# An antibody Fv against a bacterial lactonase family protein

The target was a bacterial lactonase family protein: MTISDADARPRAVLGYLPDGTTNLVFADAQGTSRAVVGVEPDGSTHALFSDRAGKIRTLVGVGADGVPSVSVLNENQGGGSPEAP

The starting Fv, numbered sequentially along each chain: VH: QVQLQQSGPELVRPGVSVKISCKGSGYDFQISNMHWVKQSHAESLEWIGVIKPINDETNYNQKFKDKATMTVDISSSTAYLELARLTSEDSAIYYCARSAYFSSVMLYWGQGTLVTVSS VL: DIVMTQTPKFLLVSAGDKVTITCKASQSIGKYITWYQQKPGQSPKLLIYYADKRFTGVPDRFTGSGYGTDFTFTISTVQAEDLAVYFCQQSYSSPATFGGGTKVEIK

All structures and binding outcomes here were computed, and none was checked by experiment.

## CDR-H3 and the light-chain loops

The first candidate was heavy A100T, in CDR-H3, where the alanine rested against target E40. After this edit, the predicted affinity for the target was higher. Threonine kept the E40 contact and added a hydrogen bond to target D42, probably because its hydroxyl could offer an acidic neighbour what a methyl group could not. The pose also shifted, and light K31 replaced light Y50 in hydrogen bonding to the backbone of target D65. This candidate became the running best.

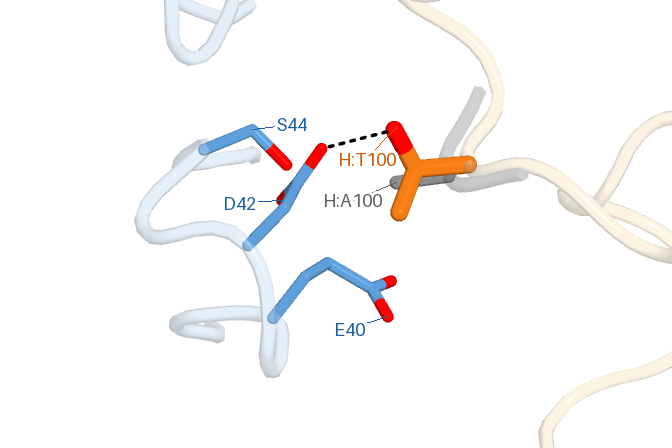
Heavy A100T beside target E40, D42 and S44, with the old side chain gray, the new one orange and target residues blue. Dashes in these pictures mark polar contacts in a single prediction; the text goes by what most predictions agree on, which may be fewer bonds.

Light K31T+Y32L changed neighbouring CDR-L1 residues that both lay against target D65, with K31 hydrogen bonding to its backbone and Y32 also forming a hydrogen bond with it. This variant showed a predicted loss in affinity. Threonine made no lasting contact, and leucine only grazed D65. Leaving the aspartate without these polar partners was the likely cost, though the pair could not show each edit's share. Neither was kept.

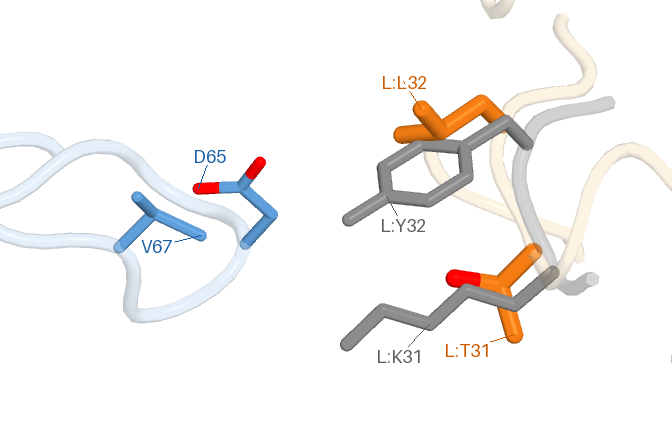
Light K31T+Y32L near target D65 and V67.

Light Y50H replaced a CDR-L2 tyrosine that sat against target A64 and D65. Adding it was expected to make binding weaker. Histidine touched the same residues, so the contacts did not explain the drop, although its smaller, more polar ring may have covered them less well. The tyrosine stayed.

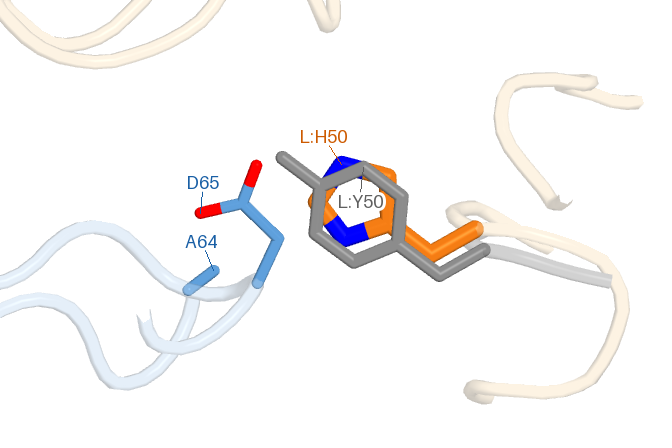
Light Y50H beside target A64 and D65.

Heavy Y101Q altered a CDR-H3 tyrosine that leaned on target L59 and hydrogen bonded to target S71. Owing to this edit, the modelled complex weakened sharply. The binder could not be placed reliably, so there were no new contacts to read. Tyrosine offers both a broad ring for a leucine and a hydroxyl for a serine, and flexible, polar glutamine probably could not fill that double role. The edit was dropped.

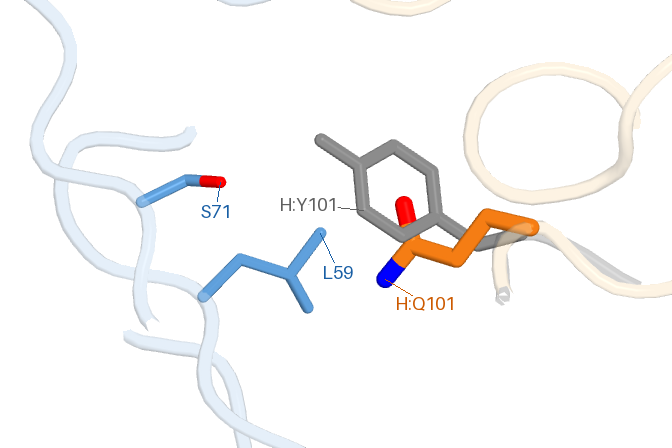
Heavy Y101Q with target L59 and S71.

Light Y32L was next tried alone, replacing the tyrosine that contacted and hydrogen bonded to target D65. Relative to the running best, it made the Fv a much poorer predicted binder. Leucine, which has no polar group for an aspartate, scarcely reached D65, and light K31 lost its backbone hydrogen bond there too. The tyrosine thus seemed to support the neighbouring contact as well as its own, and it was retained. The contacts did not explain why this edit fared worse alone than with light K31T.

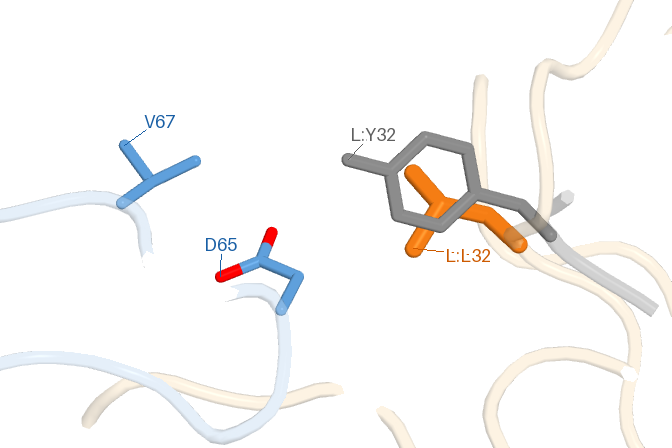
Light Y32L near target D65 and V67.

## The heavy-chain loops and their neighbours

Heavy Y27F+Q30E changed CDR-H1, where Y27 lay against target D19 and Q30 against target I56. With this pair engineered in, the target was predicted to find the binder a much tighter partner. Both new residues kept those contacts, and the gains appeared elsewhere: heavy I31 met target L59, heavy T100 hydrogen bonded to target S44, and heavy Y108 settled against target D19. Removing a hydroxyl and adding a charge may have reseated the loop, but neither edit could be credited separately. Both entered the running best.

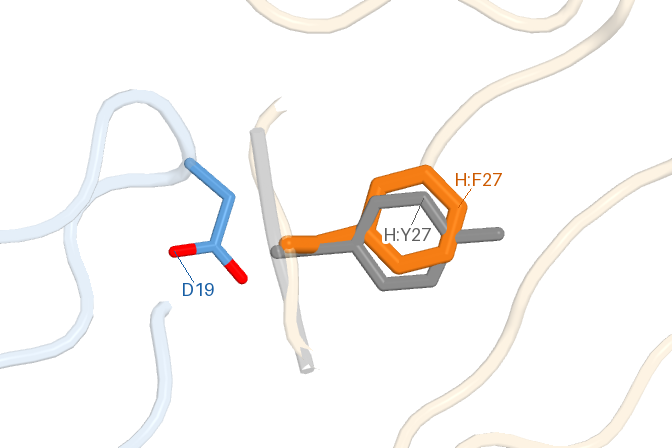
Heavy Y27F beside target D19.

Heavy I54V shortened a CDR-H2 residue that touched target I56 and L73. After the edit, the computed affinity was higher. Valine still reached both hydrophobic partners, and heavy E57 gained a contact with target G80. A branched side chain one carbon smaller may have let the loop sit closer while preserving the nonpolar fit. The edit was carried forward.

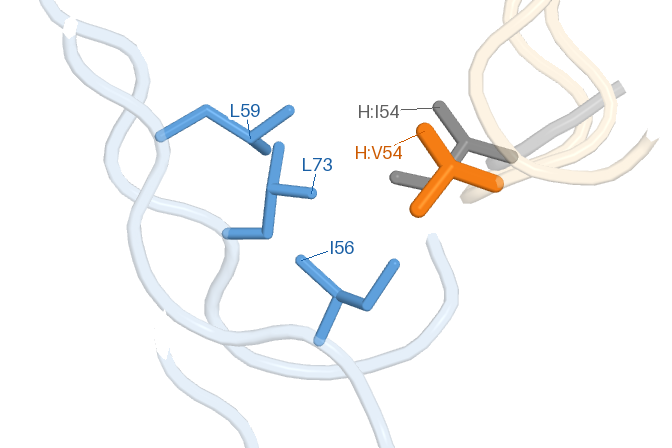
Heavy I54V among target I56, L59 and L73.

In heavy T58L+F102L, the CDR-H2 threonine had only brushed target S81 and P82, whereas the CDR-H3 phenylalanine had spread over target H46, L59, V60, G61 and S69. This variant showed a large predicted loss in affinity. Heavy L58 found no stable partner, and heavy L102 moved toward target V62 and G63, keeping G61 and S69 but leaving the rest. Heavy N55 gained target L73, while heavy E57 lost target G80 and heavy Y101 no longer rested on target S71.

Glycine leaves a strand's backbone exposed, making a surface that suits a flat ring. Losing the phenylalanine was therefore the likelier cause, although it was not tested alone. Both edits were discarded.

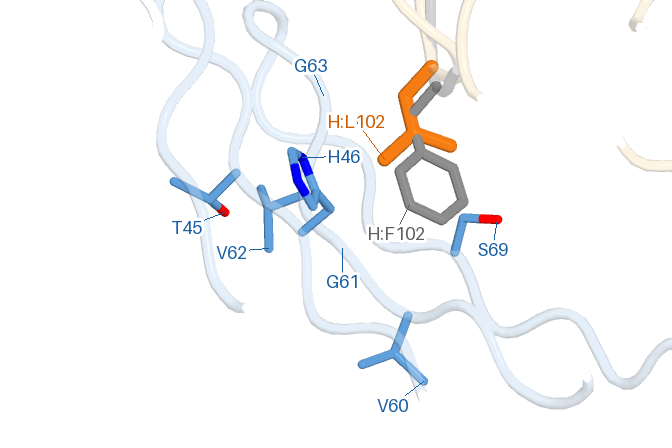
Heavy F102L over target H46, V60, G61, V62, G63 and S69.

Heavy N55D+light Y32W combined a CDR-H2 position that skimmed target L73, Q77 and G78 with the tyrosine hydrogen bonded to target D65. Adding the pair was expected to make binding much weaker. The new aspartate hydrogen bonded to the backbone of target G79, and tryptophan preserved the contact and hydrogen bond with D65. However, heavy E57 came off target G80 and light K31 came off D65. The bulkier ring or the extra negative charge may have displaced these neighbours, so a new hydrogen bond did not guarantee a better fit. The running best stood.

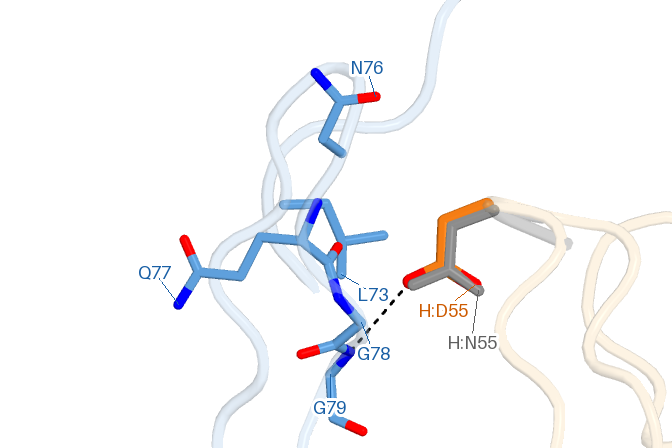
Heavy N55D near target L73, Q77, G78 and G79.

## CDR-L1, CDR-L2 and CDR-H1

Light G30R put a long, charged side chain on a CDR-L1 glycine that had no consistent contact with the target. With this edit, the modelled complex held about as well as before. Arginine found no partner either, presumably because the position was too far from the target's acidic residues. It was not adopted.

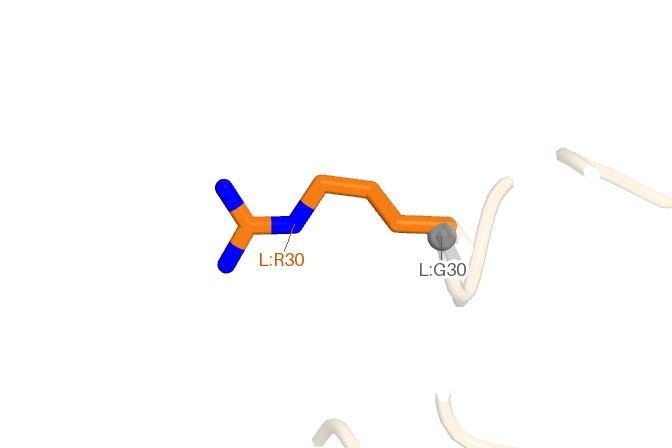
Light G30R, with no target residue close enough to be drawn.

Light T56S removed a methyl group from a CDR-L2 threonine that lightly touched target P41. Relative to the running best, it left the Fv a roughly equivalent predicted binder. Serine lost that faint contact, which apparently had contributed little. The running best was unchanged.

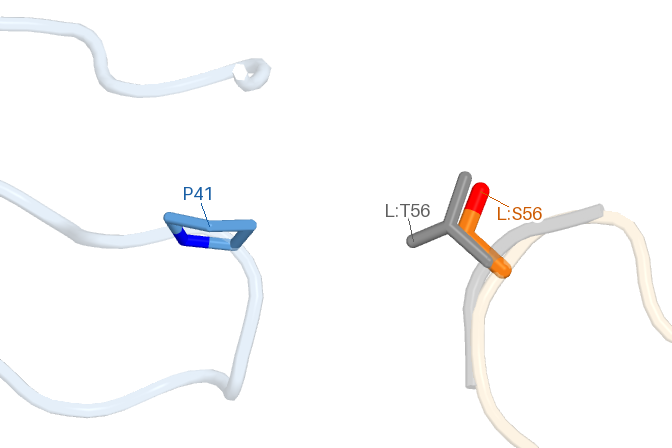
Light T56S near target P41.

Heavy I31V trimmed a CDR-H1 isoleucine nestled against target H46, L48 and L59. With it engineered in, the target was predicted to find the binder a looser partner. Valine reached only L48. The same substitution had helped at heavy position 54, where the shorter side chain kept its partners, but here the extra carbon seemed necessary to span the patch. Isoleucine stayed.

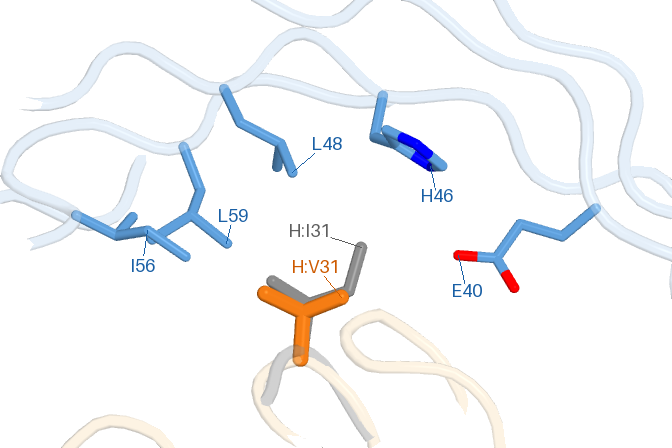
Heavy I31V beside target H46, L48 and L59.

Light G30R+T56S brought together the edits at the glycine with no partner and the threonine that grazed target P41. After both, the predicted affinity was about the same. Neither new residue engaged the target, consistent with both lying outside the working interface, and the pair was set aside.

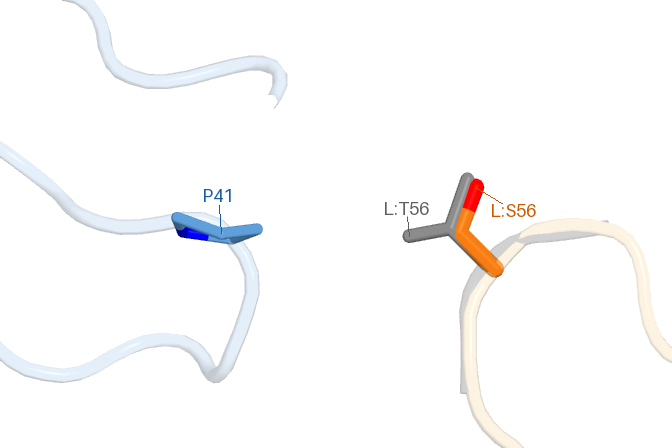
Light T56S, from the combined candidate, near target P41.

## CDR-H3, CDR-H2 and the light chain

Heavy Y101L+light Y50I replaced the tyrosine that lay on target L59 and hydrogen bonded to target S71, along with the one against target A64 and D65. This variant showed a predicted loss in affinity. Leucine held L59 but lost S71, while isoleucine kept A64 and D65. Heavy E57 also left target G80, and light K31 no longer lay against D65.

Unlike glutamine at heavy position 101, leucine allowed a defined pose, suggesting that nonpolar bulk supplied part of the tyrosine's role. The loss could not be divided between the edits, and neither was kept.

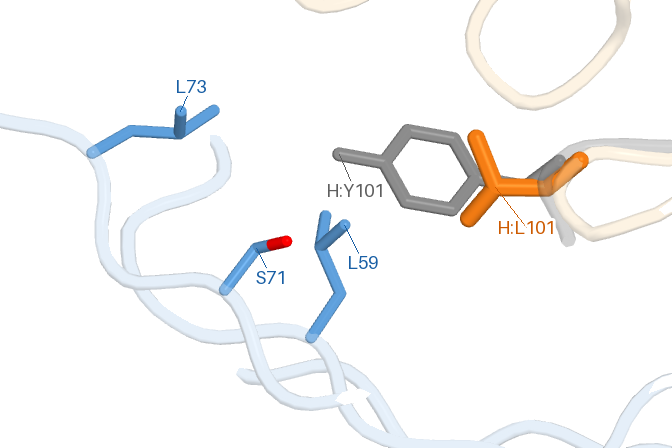
Heavy Y101L with target L59, S71 and L73.

Heavy R98S+Y101N changed the CDR-H3 arginine that formed salt bridges with target D19 and E40, together with the tyrosine on target L59 and S71. Adding the pair was expected to make binding far weaker. No dependable pose emerged. Serine has neither arginine's charge nor its reach, and asparagine, like glutamine, offers a leucine little nonpolar surface. Either change might have been enough, and both were dropped.

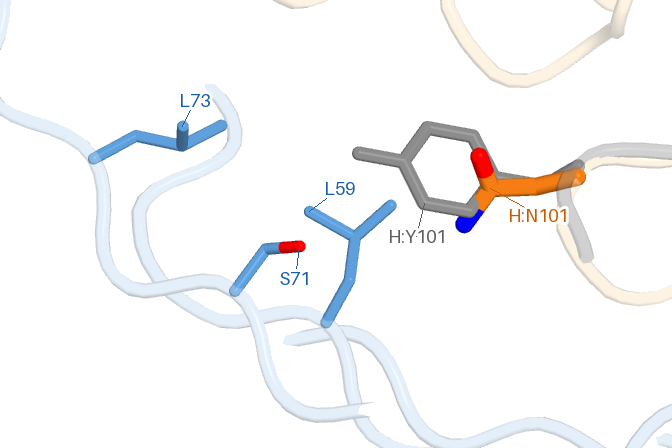
Heavy Y101N with target L59, S71 and L73.

Heavy K52L+light Y49N altered a CDR-H2 lysine resting on target P82 and a framework tyrosine that lay against target D42 and hydrogen bonded to its backbone. Owing to the pair, the modelled complex weakened. Leucine still met P82, but asparagine lost touch with the target. Heavy V2, E57 and Y108 also lost their close contacts with target P18, G80 and D19, respectively. Asparagine was probably too short to stand in for tyrosine, though the lysine edit may have contributed. Neither was retained.

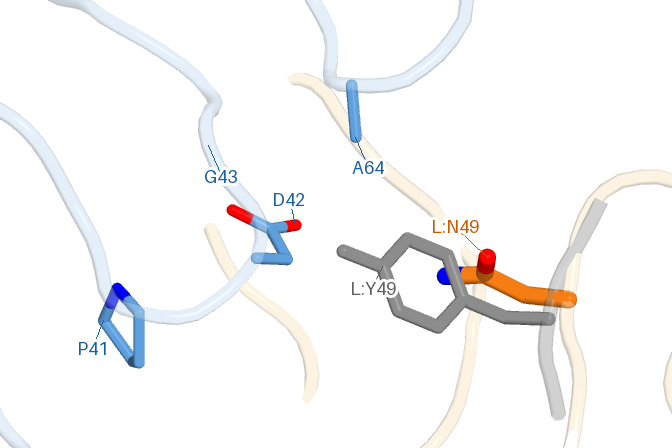
Light Y49N near target P41, D42, G43 and A64.

## What the target wants from a binder

The best design overall carried heavy Y27F+Q30E+I54V+A100T, and its confidently modelled interface was predicted to bind far better than the start: VH: QVQLQQSGPELVRPGVSVKISCKGSGFDFEISNMHWVKQSHAESLEWIGVIKPVNDETNYNQKFKDKATMTVDISSSTAYLELARLTSEDSAIYYCARSTYFSSVMLYWGQGTLVTVSS VL: DIVMTQTPKFLLVSAGDKVTITCKASQSIGKYITWYQQKPGQSPKLLIYYADKRFTGVPDRFTGSGYGTDFTFTISTVQAEDLAVYFCQQSYSSPATFGGGTKVEIK

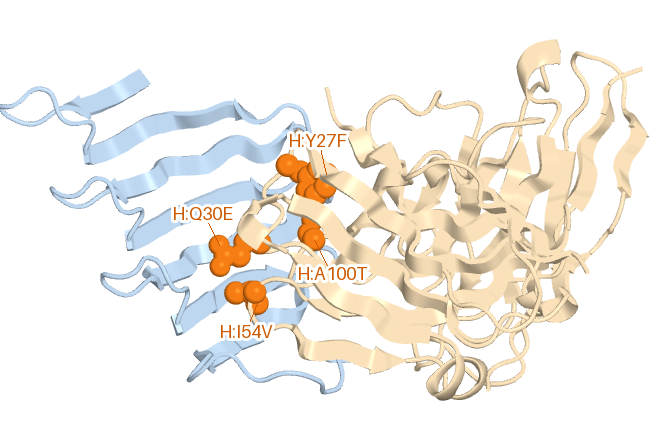
The whole final complex, with the target pale blue, the binder pale orange and side chains that differ from the start as orange spheres.

On the target's strands, the predictions favored well-fitted nonpolar and aromatic side chains. Heavy Y101 served target L59 and S71, heavy F102 covered the surface around target G61, and heavy I31 spanned target H46, L48 and L59. The smaller heavy V54 suited target I56 and L73. Heavy F27 and E30 were favored as a pair.

At the target's acidic residues, the predictions favored hydrogen bond donors and positive charge within reach: heavy T100 for target D42 and S44, heavy R98 for target D19 and E40, and light Y32 and K31 for target D65. They also favored keeping light Y49 and Y50 as tyrosines. The support for heavy R98 and F102 and light K31 and Y49 came only from contacts and combined edits.

The changes to avoid were small polar residues at heavy 101, a shorter side chain at heavy 31, and replacements for the light-chain tyrosines facing the target. The edits at light 30 and 56, outside the main contacts, brought no predicted benefit.